Engineer: The site on this DUF86 domain-containing protein from Gracilimonas mixes aliphatic and aromatic side chains with acidic ones. How does a minibinder cover the greasy parts while accommodating the charges?

The target is: MKPESRDVERINHIYEAILAIQSFTDNVSEIEFRESALIQSAVIRQFEILGEAASKVTEITKEKYPEVEWRVIKDFRNLLIYEYFRIEVTEIWYSIQYDIPDLKRKIESIRSV

The starting binder is: QKHLSFAVRVNYIIFKNLVESPEGQKALGITAEEAKEIADEVRKDLDEAVQAGVSNKEILKEVQRLIKFLEDALQ

Co-folded model of the target and the binder:
């Protein structure tokens, strides 16, 4: 089995994490998000799962889909794991609003091939 | 309304953490308050640049240059 054959599973894990993030924040305002440690923790965990799956995608697949910011996703995950006390909640909220929908479209495009 | 890209924002956080770290403060010869002021001023400059129409690609290069400067100072 070629190493990149496992990338379908990894792409599906990224997609599932995206859907979970959107589900956890459905009808949630920015103020509610900032005031809810529970929702914050659930979302952060999904960003970590997302980043872990992305880090395991092979270079062959990453080169096929350079529109996905694979390195930046990995860097964000590392910040969340090792320096999460220093990340402002507003940056996570910004990622939910702008980066997650963008990544979702790109992942859906990969999955439809 | 224009927005800083994911790449710029993640790299800004990396820069902020470096300059505000004890090691970054020592390397630059600055206080914790001065480090915070530098990080805040850089963020303001990035926000102003994107609103003025500077591309996120160009802004990213500048943030990465700042990170490299700090990394070199820490060596």
């Amino acid at each position: 089995m070629k190493p990149e054959s496992r990338d379908v599973e990894r792409i599906n894990h990224i997609y599932e994490a995206i859907l979970a993030i959107q589900s956890f924040t459905d009808n949630v305002s920015e103020i509610e998000f900032r005031e809810s440690a529970l929702i914050q923790s659930a979302v952060i965990r999904q960003f970590e799962i997302l980043g872990e799956a992305a880090s395991k995608v092979t270079e062959i697949t990453k080169e096929k889909y350079p529109e996905v910011e694979w390195r930046v996703i990995k860097d964000f995950r590392n910040l969340l794991i090792y320096e999460y006390f220093r990340i402002e909640v507003t940056e996570i909220w910004y990622s939910i609003q702008y980066d997650i929908p963008d990544l979702k479209r790109k992942i859906e495009s990969i999955r439809s091939v | 309304q224009k927005h800083l890209s994911f790449a710029v924002r993640v790299n800004y956080i990396i820069f902020k953490n470096l300059v505000e770290s004890p090691e970054g403060q020592k390397a630059l010869g600055i206080t914790a308050e001065e480090a915070k002021e530098i990080a805040d001023e850089v963020r303001k400059d990035l926000d102003e640049a994107v609103q003025a129409g500077v591309s996120n690609k160009e802004i990213l290069k500048e943030v990465q240059r700042l990170i490299k400067f700090l990394e070199d100072a820490l060596q």

Analyst: It lays its first helix across the site. Binder residues Phe6, Val10, Ile13 and Ile14 cover a patch formed by the target's Val72, Ile73, Phe76 and Leu79, while binder Arg9 and Arg43 pair with target Asp99 and Glu91. Below, residues numbered 69 and up are the target's, and lower ones are the binder's. All structures and outcomes here are computed, and none has been checked by experiment.

Engineer: With the starting design as the reference, what does R9M do?

Analyst: Computed binding goes down. Methionine still lies against Tyr94 but cannot keep the salt bridge to Asp99, which suggests that the charge matters. Lys16 also replaces Arg43 as the partner of Glu91.

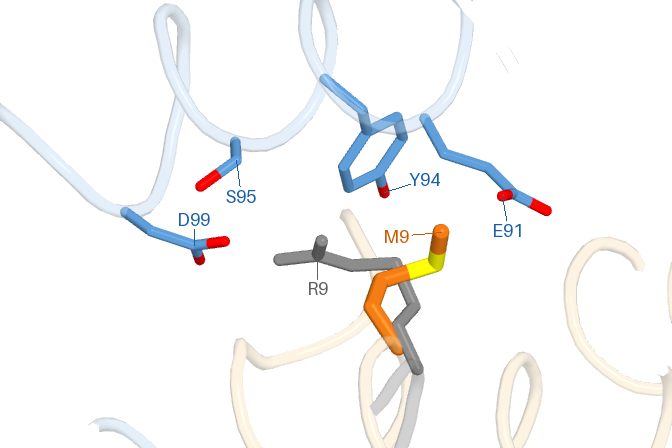
R9M is shown near Tyr94 and Asp99, with the old side chain gray, the new one orange and target residues blue. Throughout, dashed lines are the polar contacts of just the one model drawn; only those that persist from model to model count as bonds in the text.

Engineer: What about I13L?

Analyst: That is predicted to boost binding. Isoleucine touches Leu79 and Glu91, whereas leucine meets Phe76, Ile87 and Glu91. Branching farther from the backbone may fit this hydrophobic spot better. This variant becomes the reference, and in it Arg9 also hydrogen-bonds to Ser95.

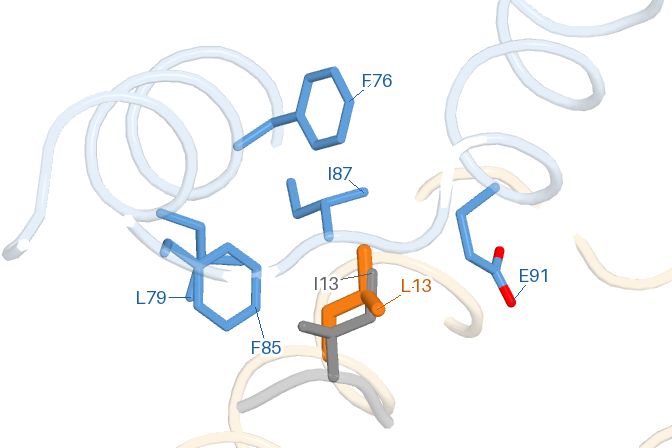
I13L is shown with Phe76, Leu79, Ile87 and Glu91.

Engineer: And L13R/K16V on top of that?

Analyst: Computed binding drops sharply. Arg13 gains a salt bridge to Glu91 and a hydrogen bond to the Arg86 backbone, but leaves Phe76 and Ile87, and Arg43 loses Glu91. Val16 gives up a faint contact with Glu88. Trading hydrophobic packing for charge may be costly, though the mutations are not separated.

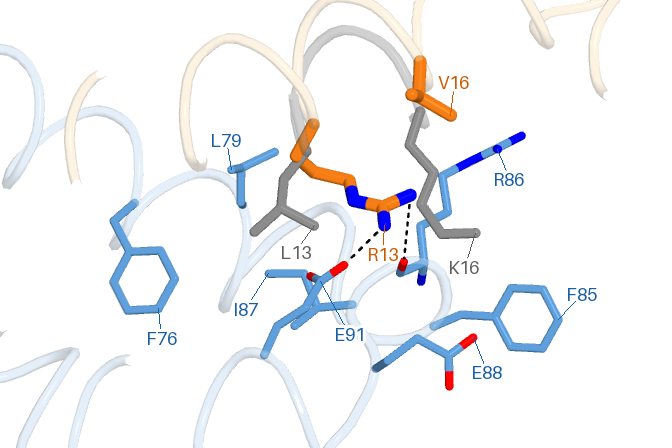
L13R/K16V is shown with Phe76, Arg86, Ile87, Glu88 and Glu91.

Engineer: How does F6H/R9I fare?

Analyst: It is predicted to be severely damaging, and no reliable bound structure emerges. Histidine is more polar than the phenylalanine that covers Val72, Ile73 and Phe76, and isoleucine cannot pair with Asp99. Either could be responsible.

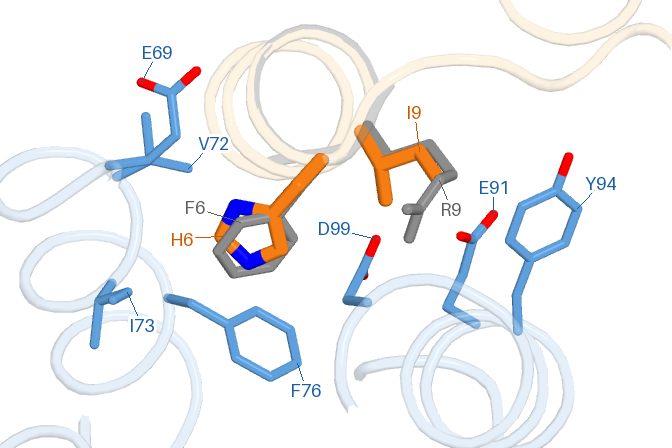
F6H/R9I is laid onto the reference's pose near Val72, Phe76, Tyr94 and Asp99.

Engineer: What happens with N17V/R43N?

Analyst: Computed binding holds about level, so the reference stays. Position 17 shifts from Leu79 and Phe85 to Glu83 and Arg86. Asn43 no longer reaches Glu91, but Arg9 picks up that salt bridge, perhaps making up for it.

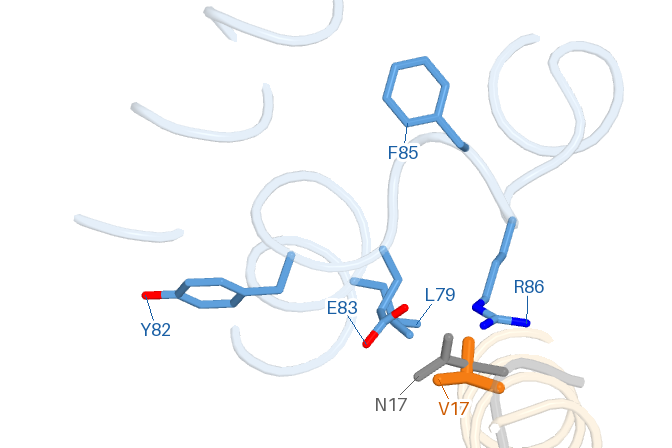
N17V is shown with Leu79, Glu83, Phe85 and Arg86.

Engineer: And I14L/N17L?

Analyst: The pair is expected to hurt. Leu14 keeps isoleucine's contacts with Asp75 and Leu79, Leu17 moves to Glu83 and Arg86, and Leu13 slips from Phe76 to Leu79. Much the same shifts accompany Val17 without a penalty, so the contacts don't explain this loss.

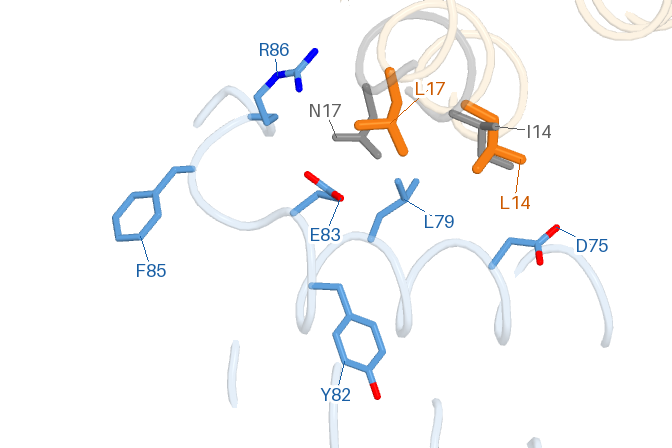
I14L/N17L is shown with Asp75, Leu79, Glu83 and Arg86.

Engineer: What does N17I do by itself?

Analyst: It is predicted to be tolerated, with no real gain, and is not kept. Isoleucine also leaves Leu79 and Phe85 for Glu83 and Arg86. Beside those charged loop residues, extra hydrophobic surface probably has little to offer.

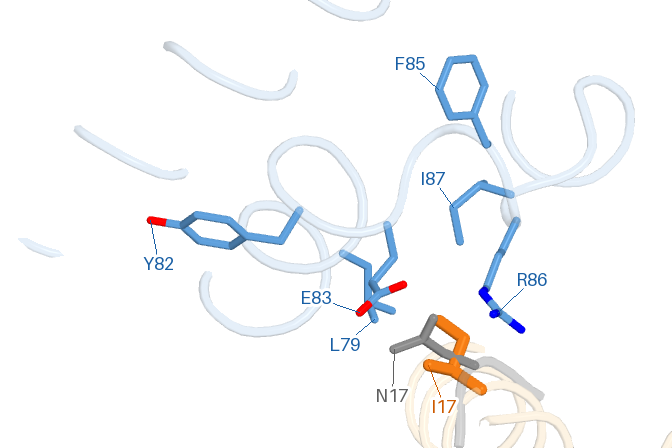
N17I is shown with Leu79, Glu83, Phe85 and Arg86.

Engineer: How about F6L/N17Q?

Analyst: This variant is predicted to diminish binding. Leu6 touches Val72, Ile73, Phe76 and Asp99 just as phenylalanine does, though with a smaller side chain. Gln17 exchanges the packing on Leu79 and Phe85 for a hydrogen bond to Glu83. This pair alone cannot assign the cost.

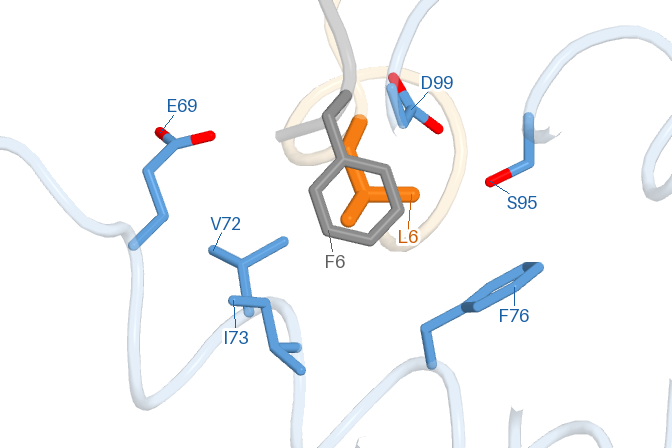
F6L is shown with Val72, Ile73, Phe76 and Asp99.

Engineer: What comes of L13F?

Analyst: Computed binding falls steeply. The ring touches Leu79 and Glu91 but loses Phe76 and Ile87, and farther away His3 comes off Tyr94 and Tyr98. Phenylalanine may be too bulky here to let the helix settle.

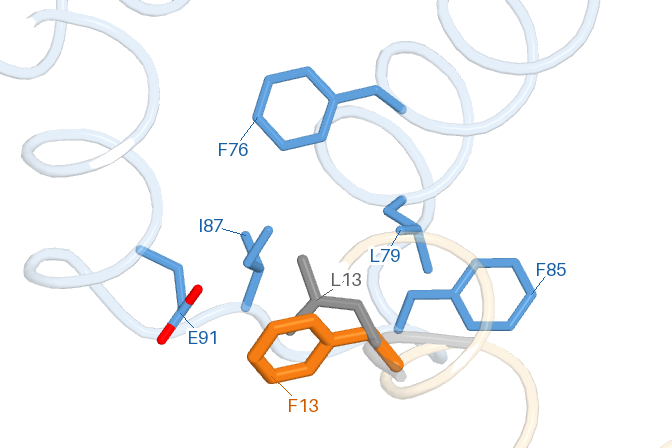
L13F is shown with Phe76, Leu79, Ile87 and Glu91.

Engineer: And R9L?

Analyst: It is expected to hurt badly, with the model unable to place the binder confidently. Leucine can supply neither the salt bridge to Asp99 nor the hydrogen bond to Ser95. As with methionine, a hydrophobic chain seems a poor substitute for arginine.

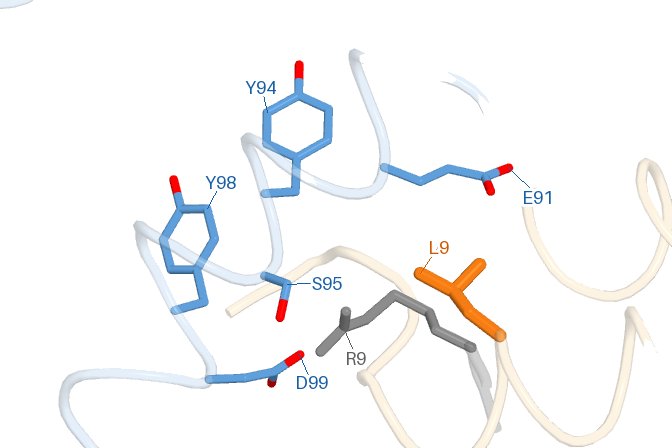
R9L is shown with Tyr94, Ser95 and Asp99.

Engineer: What about F6L alone?

Analyst: Computed binding goes far down. Leucine keeps the same neighbours, but Val10 loses Asp75, Leu13 loses Glu91, and Arg9 turns from Ser95 toward Glu91. The broad ring probably fills this patch and seats the helix better. The milder loss with F6L/N17Q hints that Gln17 partly compensates there.

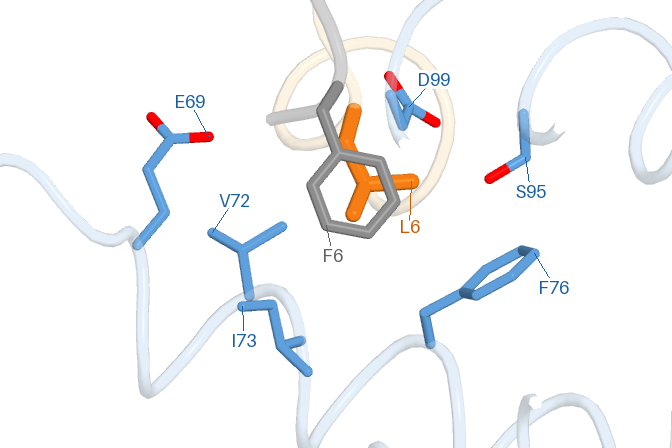
F6L is shown with Val72, Ile73, Phe76 and Asp99.

Engineer: What is the effect of V10Y?

Analyst: The predicted damage is large, and the complex has no dependable arrangement. Valine nestles against Val72, Asp75 and Phe76 in the middle of the interface, where a tyrosine probably lacks room.

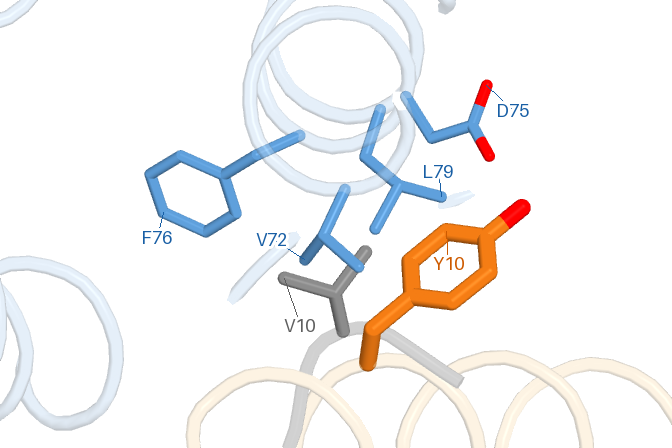
V10Y is shown with Val72, Asp75 and Phe76.

Engineer: And H3R/D45E?

Analyst: That is predicted to be advantageous, and it becomes the reference. Arg3 lies on Tyr94 and Tyr98 as histidine does, and its flat, charged tip may suit those rings. Position 45 has no lasting target contact either way, though glutamate generally favors helices more than aspartate. Neither mutation can be credited alone. Leu13 now rests on Leu79, Ile87 and Glu91, Asn17 on Tyr82 and Phe85, and Lys16 on Phe85, while Arg9 lets go of Ser95.

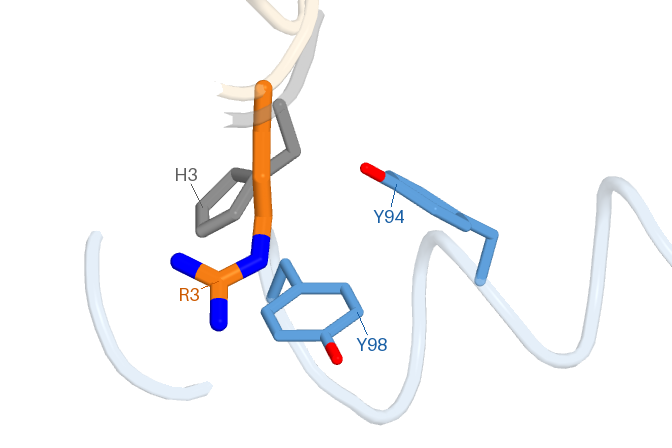
H3R is shown with Tyr94 and Tyr98.

Engineer: From there, what does L4N/R9M do?

Analyst: It is predicted to diminish binding greatly. Asn4 loses a glancing contact with Tyr94, and Met9 leaves Tyr94 and Asp99, only brushing Glu91. Arg3 takes over the Asp99 salt bridge without rescuing the variant, and Lys16 and Asn17 come off Phe85. This fits the earlier R9M result, though L4N may contribute.

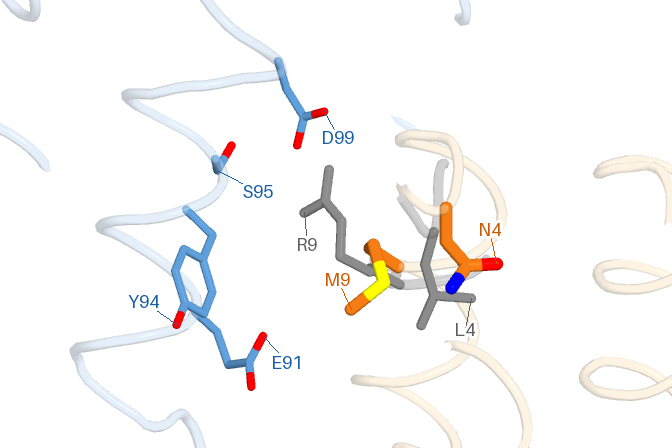
L4N/R9M is shown with Glu91, Tyr94 and Asp99.

Engineer: How does L13I/N17T compare?

Analyst: Computed binding goes down. Ile13 has the same partners as leucine, while Thr17 moves from Tyr82 and Phe85 to Glu83 and Arg86. A new salt bridge from Glu20 to Arg86 does not offset the loss. The result agrees with a preference for leucine at 13, but threonine may share the cost.

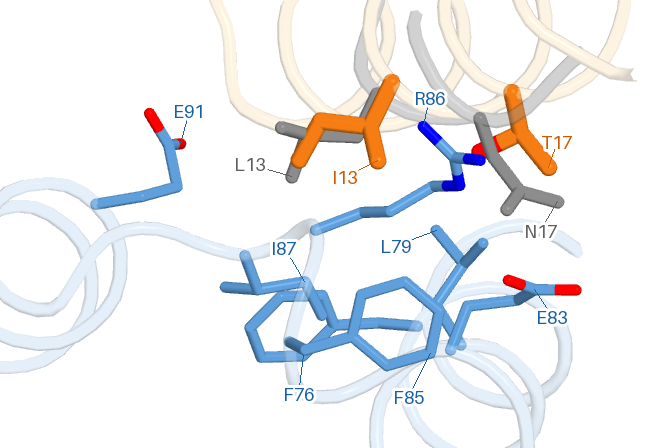
L13I/N17T is shown with Leu79, Glu83, Phe85, Arg86 and Ile87.

Engineer: What about L4N/F6P?

Analyst: This pair is expected to hurt a great deal. Pro6 retains only Asp99, abandoning Val72, Ile73 and Phe76, and Asn4 again misses Tyr94. Uncovering the hydrophobic patch is a likely cause, and proline may also disturb the helix, though neither mutation is isolated.

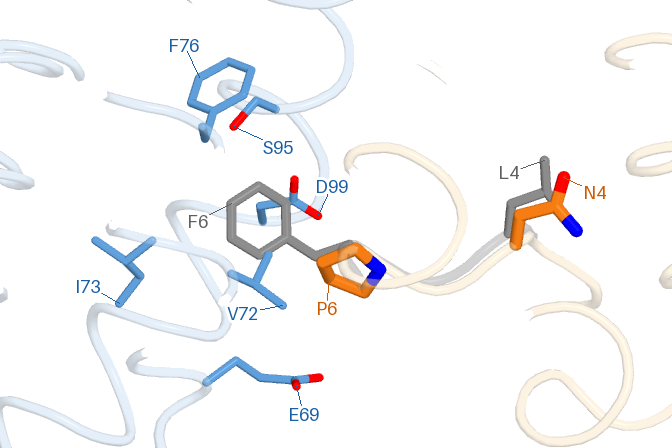
L4N/F6P is shown with Val72, Ile73, Phe76 and Asp99.

Engineer: And A7W/N17Y?

Analyst: It is predicted to be heavily damaging, leaving no trustworthy model of the complex. Ala7 only grazes Glu69 and Val72, and Asn17 sits against Tyr82 and Phe85. A large ring could crowd either place, but there are no contacts to show which.

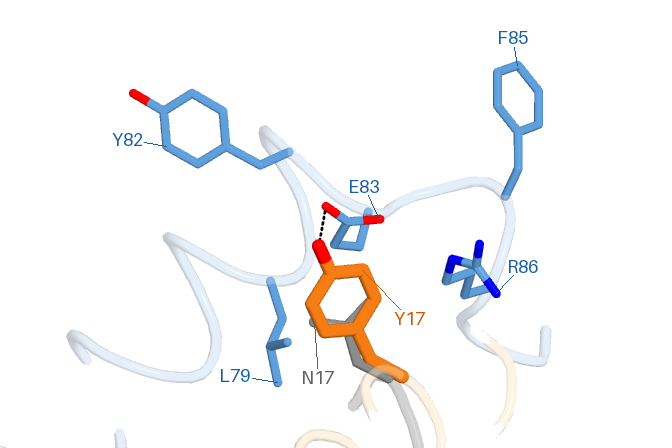
N17Y is shown with Leu79, Tyr82 and Phe85.

Engineer: Which design comes out best overall?

Analyst: The one carrying H3R/I13L/D45E. Its computed binding is far above that of the start, and its interface is confidently predicted.

Its sequence is: QKRLSFAVRVNYLIFKNLVESPEGQKALGITAEEAKEIADEVRKELDEAVQAGVSNKEILKEVQRLIKFLEDALQ

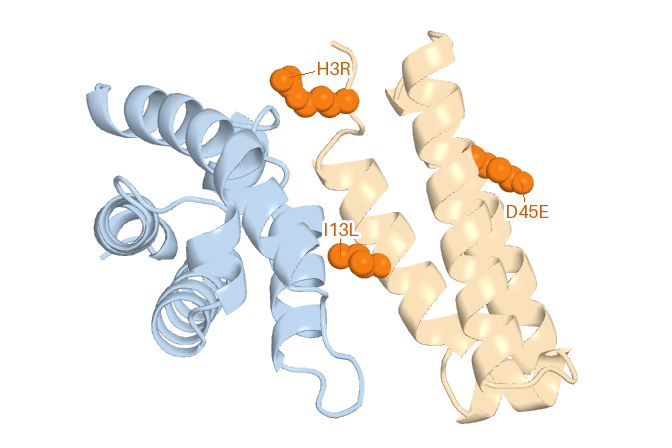
The final complex is shown with the target pale blue, the binder pale orange and the side chains from H3R/I13L/D45E as orange spheres.

Engineer: So what does this target want from a binder?

Analyst: The predictions favor a helix with closely fitted hydrophobic side chains and a well-placed positive charge. Phe6 supplies a ring over Val72, Ile73 and Phe76, compact Val10 sits beside it, and Leu13 lies against Leu79 and Ile87, with Ile14 alongside. Arg9 packs on Tyr94 and pairs with Asp99. Arg3 on the tyrosines is favored too, though only in company with Glu45. Position 17 is more forgiving, accepting asparagine or isoleucine, and valine together with the loss of Arg43.

The predictions argue against removing the charge at 9, shrinking the ring at 6, or putting aromatic bulk at 10 or 13. Less certainly, because they come paired with other mutations, they also disfavor a charge at 13 and large rings at 7 or 17.